The target is a DUF3052 domain-containing protein.

Target sequence: MTAGYSGTPLFKKLGVKAEHRLVLLHAPSGWEVPELPDGVRVLRRGMAGDVIVAFYKEHKALVKDAPKFTALAPGCALWIAWPRKAGGHVSDIAEQDLRDLLLPTGLVDVKVAALDDDWSGLKFLWRKGS

Starting antibody Fv, with VH and VL each numbered sequentially: VH: EVQLVESGGGLVQPGGSLRLSCAASGFTFSDYDMNWVRQAPGKGLEWVSWIYDDGDSSYYADSVKGRFTISRDNAKNSLSLQMNSLRDEDTAVYYCAREIGLGPYPTMAVWGQGTTVTVSS VL: DIQMTQSPSSVSASVGDRVTITCRASQGILISLAWYQQKPGKAPKFLIYADNNLQSGVPSRFSGSGSGTDFTLTISSLQPEDFATYYCLQEEVIPLTFGGGTKVEIK

In silico complex, binder last:
């Protein structure tokens, strides 16, 4: 199913590859990445993944968790997901809030995308050479 | 100073219900994921359930799914386990356990002393 | 599900002995395996991560090693307070699973 994008499967949009560890933090009940490549392991806790998708509905919850992202391994892709306005959702999180919070930590935003009808995502990586 | 104290255990007949509580003190409760772990008499440890620090999602062992409900009240520093449709095999000491918090690796770093549930005819 | 097989189920040892406990996972575990110690009548206590001692307050005689599917807890010189049951736990995937335990007994 493709929502808000032109047919790219969600796993590919997120950068999930075979044998990856995919960590889904605070994911809504029943939320899954369909069509995962072979050998992908889905975890629901911790910061030890190749790709992490962390869901936040409220700005205060994001602020509380931000220090945890200092434990990301080099090369880990961190997606922060927040409610999508185009999906009719109300949230106190704006895209710039994510940058304001995470850029000072050394993470750098590299991509914005609609993850599905309900969630926007912003991808972060550690700044190269740091 | 960090403490977890379980309560609410007791004797109950099969098919009955019981609600366990875990009172937390000495730390900011809302910063930590929480678990329930049980141990049947003379047996090993079995994970039962865990809940995220903000209470938005929870997970269960297959043996209790649909019968047990984990919940938390962050304003009262309290973790709960509602146990319905109890069976003989649910007889155990039940521990609440706090995750380590910050860091790349999860670990149940702080444990209570447990409360005993006995399910018997 | 990831099944954790601990061996031996028990070991008799004397103070000063080197004790080795193993835990084998049914699927590879990279990072989220830990060891716990439990004395009779007491709650379990977190001891050490599988990839080595990263915790303050744990005696240096305890060490963890291993990766993938095979993990080892070693007590280099057993002390009287180390007679207990030891469990491994994987927290990488749900459901979380403990090994069956290894009881370390006085000889």

All structures and binding effects described here are computed, not measured.

## VL Glu92→Gln

VL Glu92, in CDR-L3, forms a salt bridge with target Arg41 and packs against it and Leu43. Glu92→Gln yields a binder predicted to grip the target far less firmly than the starting design, our first reference. The variant cannot be placed reliably on the target. Since glutamine keeps roughly the same shape, the missing charge is the likely cause.

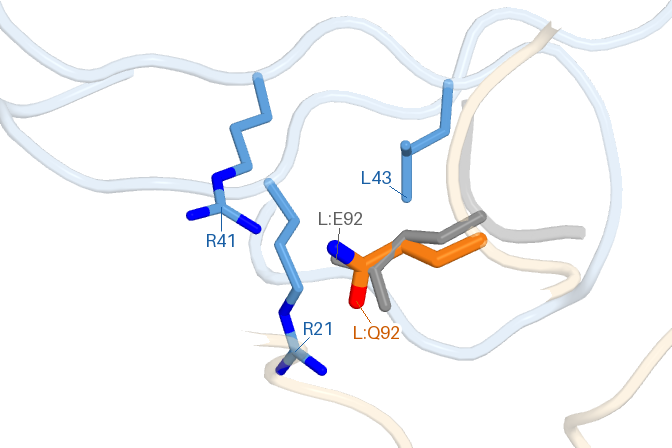
VL Glu92→Gln, with the old side chain gray, the new one orange, and target Arg21, Arg41 and Leu43 blue. In every panel, a dashed line is a polar contact in that particular model; the text goes by what most predictions agree on, which may be fewer bonds.

## VH Met108→Asn

VH Met108, in CDR-H3, makes no consistent target contact. When Met108→Asn is introduced into the reference, predicted binding declines sharply. The pose becomes uncertain, perhaps because methionine supports the loop from within the antibody.

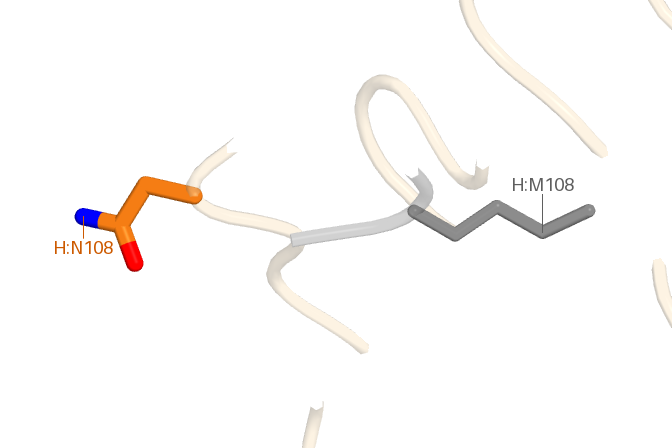
VH Met108→Asn, overlaid on the reference pose, with no target residue close enough to show.

## VH Asn35→Trp

VH Asn35, in CDR-H1, hydrogen-bonds to target Arg45. With Asn35→Trp, the modelled complex seems much more loosely bound. No dependable pose emerges, but the bulky indole probably crowds the space that the arginine occupies.

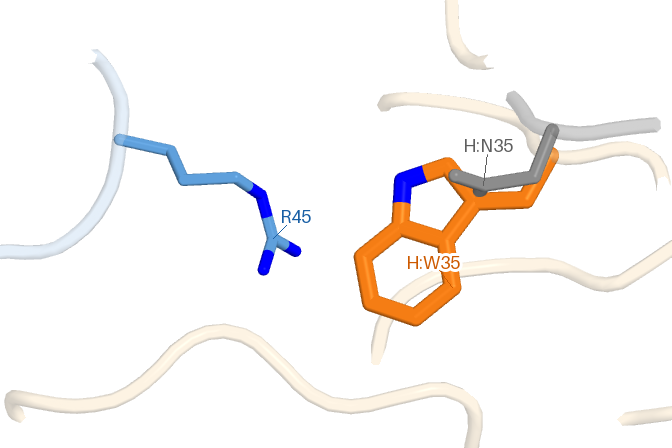
VH Asn35→Trp beside target Arg45.

## VH Asp54→Ser

VH Asp54, in CDR-H2, only grazes target His26 and Lys64. Asp54→Ser gives a binder expected to grip more firmly, and it becomes the reference.

Serine just brushes His26, while VH Leu102 loses its packing on target Lys68 and VH Pro104 its backbone hydrogen bond to target Met47. These contacts do not explain the gain. Removing a little-used charge between VH Asp53 and Asp56 may ease repulsion within the loop.

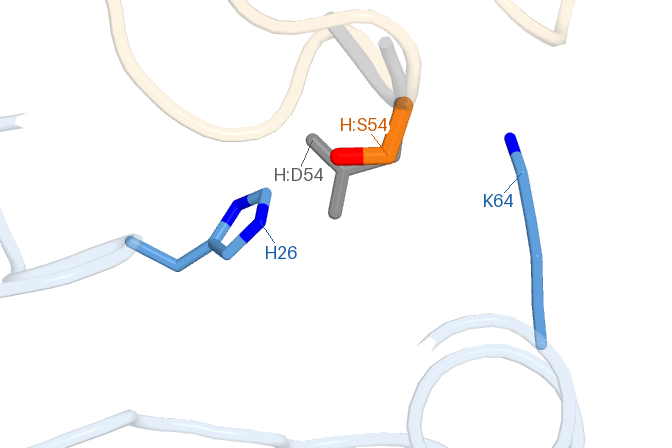
VH Asp54→Ser beside target His26 and Lys64.

## VL Glu92→Trp

VL Glu92 now forms salt bridges with both target Arg21 and Arg41, and still rests against Leu43. When Glu92→Trp is introduced, computed binding falls steeply. As with glutamine, the pose is unreliable, which suggests that neither a neutral amide nor an aromatic surface can replace the carboxylate.

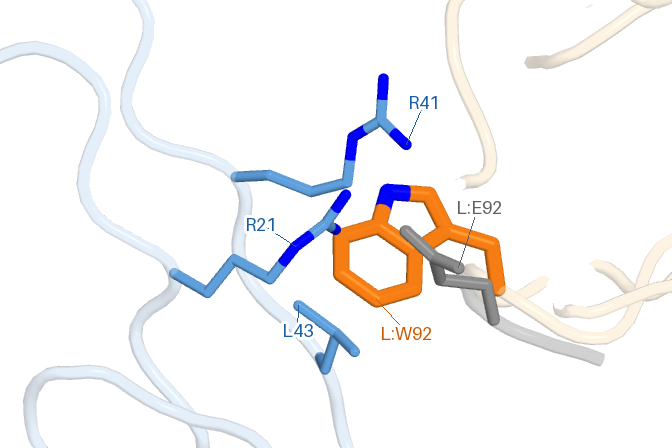
VL Glu92→Trp, overlaid on the reference pose, with target Arg21, Arg41 and Leu43.

## VH Pro106→Gln

VH Pro106, in CDR-H3, lies against target Arg45. With Pro106→Gln, the modelled complex seems more tightly bound, and the mutation is carried forward alongside VH Ser54. Glutamine keeps the Arg45 contact, while VL Glu92 stops packing against target Arg41. The contacts offer no clear reason for the gain, though releasing proline's backbone constraint may let the loop settle better.

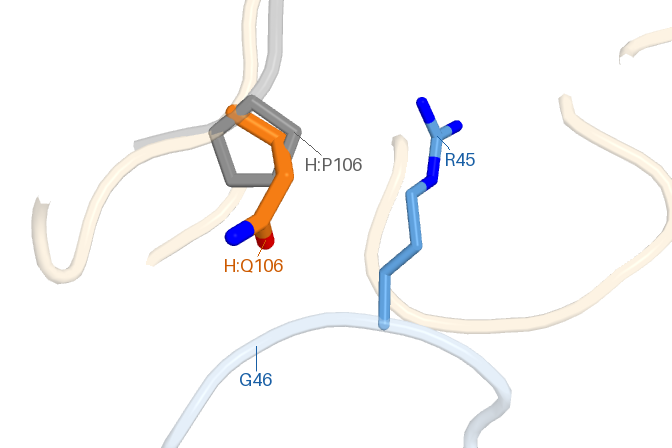
VH Pro106→Gln beside target Arg45 and Gly46.

## VH Gln106→Glu

The new VH Gln106 packs against target Arg45. Gln106→Glu yields a binder predicted to hold the target far less firmly, so glutamine stays. Glutamate retains the packing and adds a hydrogen bond to the target Gly46 backbone, but forms no salt bridge. It may be costly to bury another acid where VH Glu99 and VL Glu91 already engage Arg45.

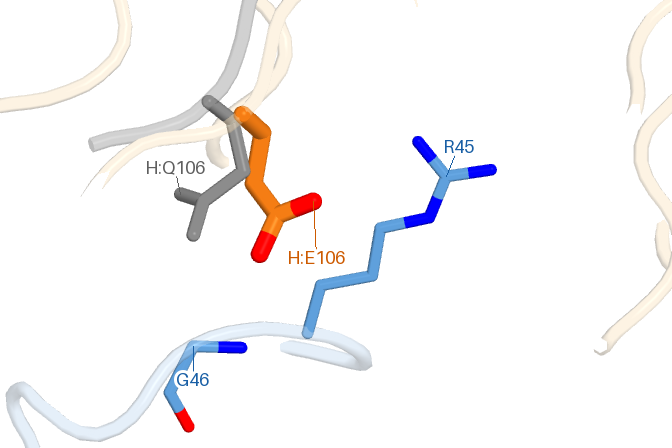
VH Gln106→Glu beside target Arg45 and Gly46.

## VH Ser30→Gln

VH Ser30, in CDR-H1, hydrogen-bonds through its backbone to target Lys64. When Ser30→Gln is introduced, predicted binding holds steady, and the reference keeps serine. The same bond persists, presumably because it asks little of the side chain.

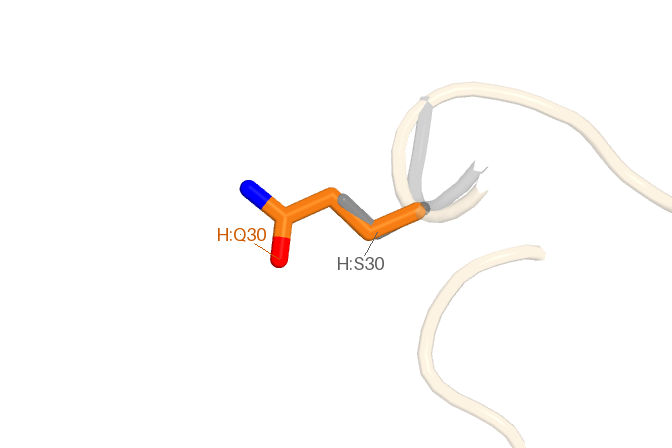
VH Ser30→Gln, with no target residue close enough to show.

## VH Leu102→Glu + VL Gln27→Asp

In the current reference, VH Leu102 in CDR-H3 again leans on target Lys68, and VL Gln27 in CDR-L1 hydrogen-bonds to target Arg41. With Leu102→Glu + Gln27→Asp, the computed complex seems more loosely bound, and neither is kept.

VL Asp27 makes a salt bridge with Arg41, but VH Glu102 finds no lasting contact and VH Glu99 loses its packing on target Arg45. Lost packing may outweigh the new ion pair, although the two mutations cannot be judged separately.

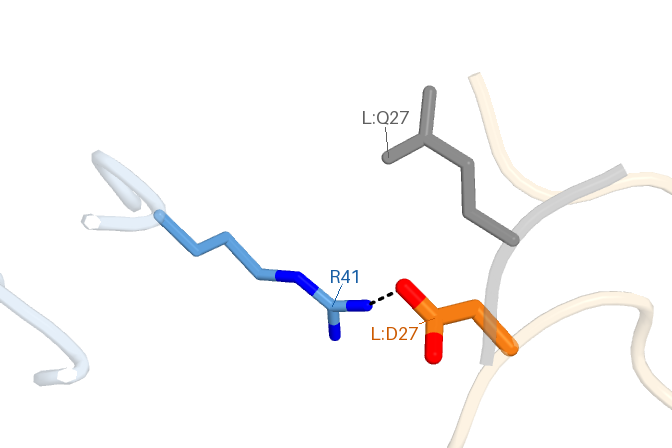
VL Gln27→Asp beside target Arg41.

## VH Tyr59→Leu

VH Tyr59, in CDR-H2, both packs against and hydrogen-bonds to target Arg44. Tyr59→Leu produces a binder expected to grip much less firmly than the reference.

Leucine keeps the packing but cannot make the bond. VH Trp50 also loses its packing on Arg44, and VH Tyr52 trades contacts with target Leu24 and Leu25 for Asp65 and Lys68. The tyrosine at 59 therefore appears to help keep its aromatic neighbours in register.

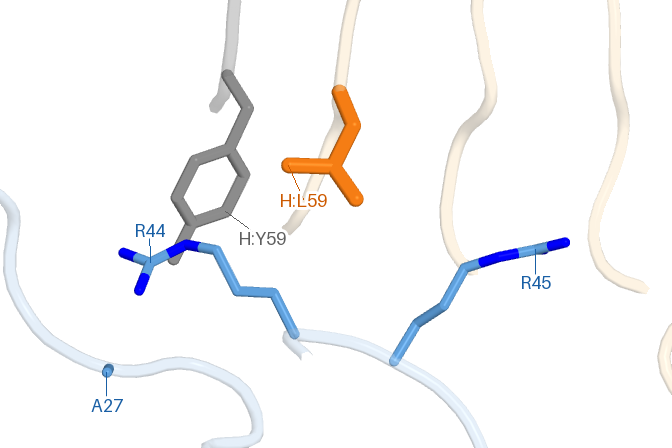
VH Tyr59→Leu beside target Ala27, Arg44 and Arg45.

## VL Leu96→Phe

VL Leu96, in CDR-L3, makes only glancing contact with target Arg45. When Leu96→Phe is introduced, modelled binding is essentially unchanged, and leucine stays. The ring does pack against Arg45, but the added contact apparently brings no net benefit.

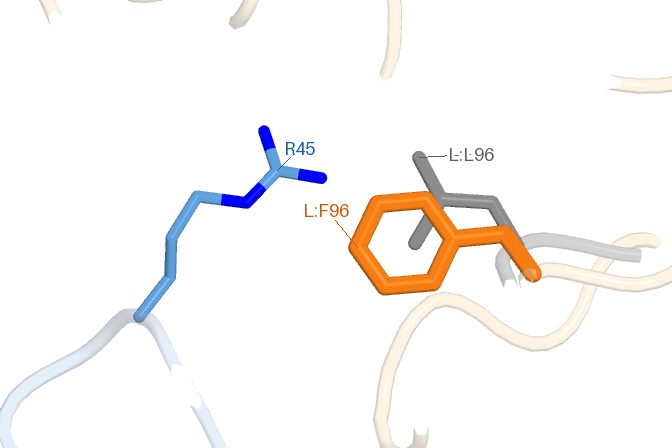
VL Leu96→Phe beside target Arg45.

## VH Asp33→Tyr

VH Asp33, in CDR-H1, forms a salt bridge with target Arg45 in the starting design but hardly reaches it in the reference. With Asp33→Tyr, the predicted complex seems just as tightly bound, and the mutation is not kept. Tyrosine lies against Arg45, while VH Glu99 loses its packing there and VL Gln27 its hydrogen bond to target Arg41. The changes may simply cancel.

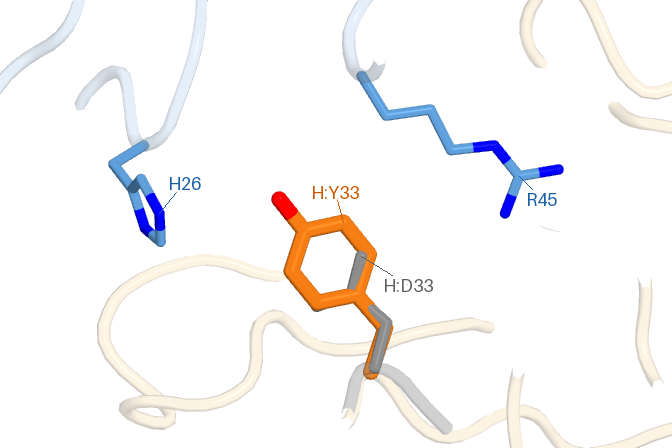
VH Asp33→Tyr beside target His26 and Arg45.

## VL Leu96→Ala

VL Leu96 still only skims target Arg45. Leu96→Ala yields a binder predicted to grip about as firmly, leaving the reference unchanged. Alanine makes no stable target contact. With alanine, leucine and phenylalanine faring alike, this side chain probably contributes little.

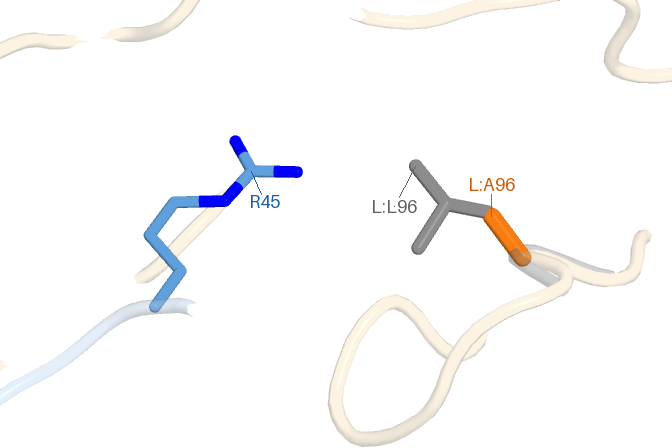
VL Leu96→Ala beside target Arg45.

## VH Trp50→Gln + VH Tyr52→Asn

In CDR-H2, VH Trp50 rests on target Arg44 and Arg45. VH Tyr52 packs against target Leu25 and His26 and hydrogen-bonds to the backbone of Leu24, His26 and Arg44. When Trp50→Gln + Tyr52→Asn is introduced, predicted binding drops sharply. No trustworthy pose remains. The smaller amides probably cannot fill the space left by the rings, though we cannot say which loss matters more.

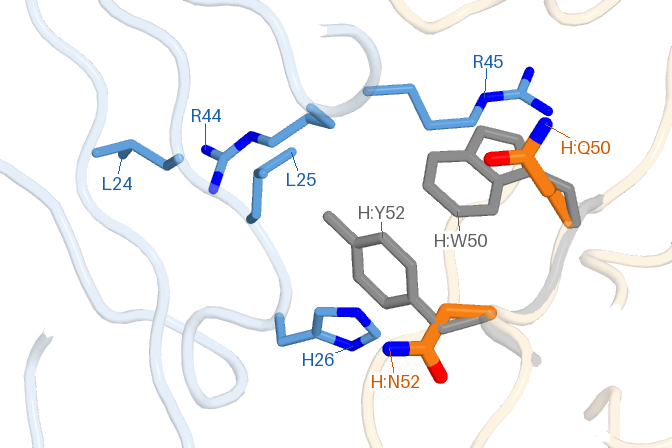
VH Trp50→Gln + Tyr52→Asn, overlaid on the reference pose, with target Leu24, Leu25, His26, Arg44 and Arg45.

## VH Asp56→Gln

VH Asp56, in CDR-H2, sits against target His26 and hydrogen-bonds to it. With Asp56→Gln, the modelled complex seems more loosely bound, so aspartate stays.

Glutamine bonds to the backbone of target His26, Phe55 and Lys57 and packs against Lys57. VH Ser57 and Tyr59 also gain bonds to the target backbone, while VL Gln27 loses its bond to target Arg41. The new contacts do not explain the decline, but the short acid may suit the histidine better.

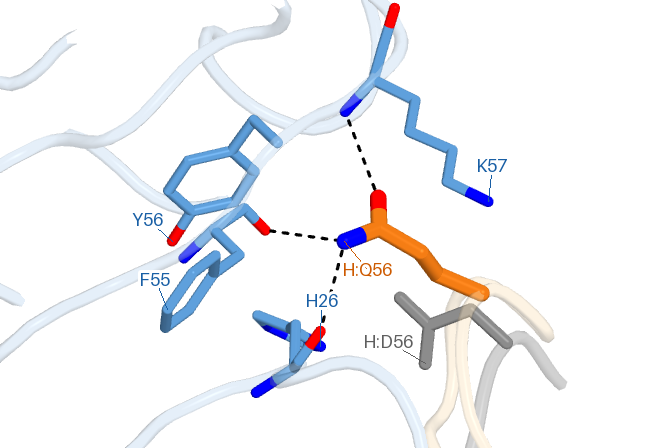
VH Asp56→Gln beside target His26, Phe55, Tyr56 and Lys57.

## VH Asp53→Ser

VH Asp53, in CDR-H2, forms salt bridges with Lys64 and Lys68 on a target helix, despite the nearby target Asp65. Asp53→Ser gives a binder expected to grip far less firmly. Serine merely grazes target His26, both bridges disappear, and VH Asp56 loses its hold on His26. Attraction to the lysines apparently outweighs repulsion from Asp65 and helps position the loop.

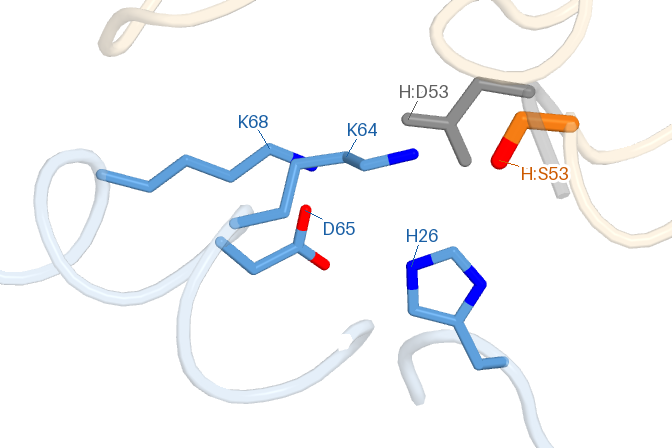
VH Asp53→Ser beside target His26, Lys64, Asp65 and Lys68.

## VH Gly101→Leu + VL Asp51→Ala

Neither VH Gly101 in CDR-H3 nor VL Asp51 in CDR-L2 touches the target consistently. When Gly101→Leu + Asp51→Ala is introduced, predicted binding improves greatly, and both are kept.

VH Leu101 packs against target Met47 and Lys68. VH Pro104 regains its backbone bond to Met47 and packs against it and Ala48. At target Arg45, VH Glu99 loses its packing and VL Glu91 its salt bridge. The new hydrophobic contacts plausibly explain the gain, but VL Ala51, though still out of contact, could help indirectly, and neither mutation is tested alone.

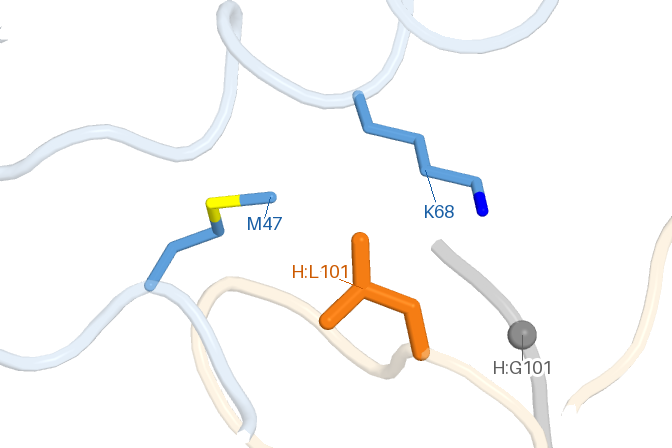
VH Gly101→Leu with target Met47 and Lys68, the previous binder overlaid on the new pose.

## What the target wants

The best design combines VH Asp54→Ser + VH Gly101→Leu + VH Pro106→Gln + VL Asp51→Ala. Its interface is modelled with confidence, and it is predicted to bind far better than the start.

Final sequence: VH: EVQLVESGGGLVQPGGSLRLSCAASGFTFSDYDMNWVRQAPGKGLEWVSWIYDSGDSSYYADSVKGRFTISRDNAKNSLSLQMNSLRDEDTAVYYCAREILLGPYQTMAVWGQGTTVTVSS VL: DIQMTQSPSSVSASVGDRVTITCRASQGILISLAWYQQKPGKAPKFLIYAANNLQSGVPSRFSGSGSGTDFTLTISSLQPEDFATYYCLQEEVIPLTFGGGTKVEIK

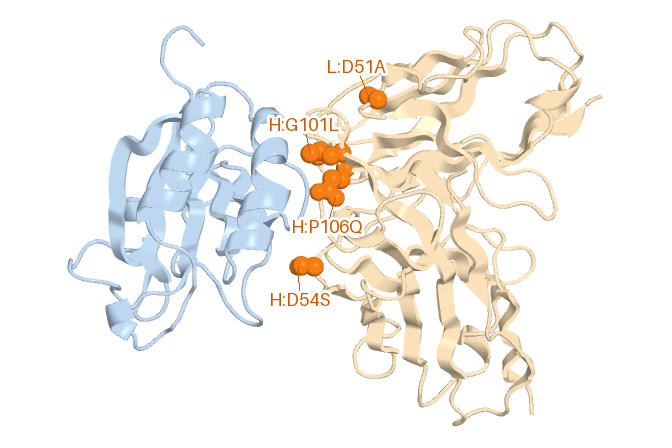
The final complex, with the target pale blue, the binder pale orange, and side chains that differ from the start as orange spheres.

The predictions favor acids that have well-placed partners: VL Glu92 with target Arg21 and Arg41, VH Asp53 with target Lys64 and Lys68, and VH Asp56 with target His26. A basic surface does not reward acids everywhere, however, since serine fares better than aspartate at VH 54, and glutamine far better than glutamate at VH 106.

They also favor the aromatic set of VH Trp50, Tyr52 and Tyr59 across target Leu24 to His26, Arg44 and Arg45, and a leucine at VH 101 against target Met47 and Lys68, at least when paired with VL Ala51. VH 30, VH 33 and VL 96 tolerate the replacements tried. The models argue against a bulky ring at VH 35, a small polar residue at VH 108, shrinking the CDR-H2 aromatics, and removing the charge at VH 53 or VL 92.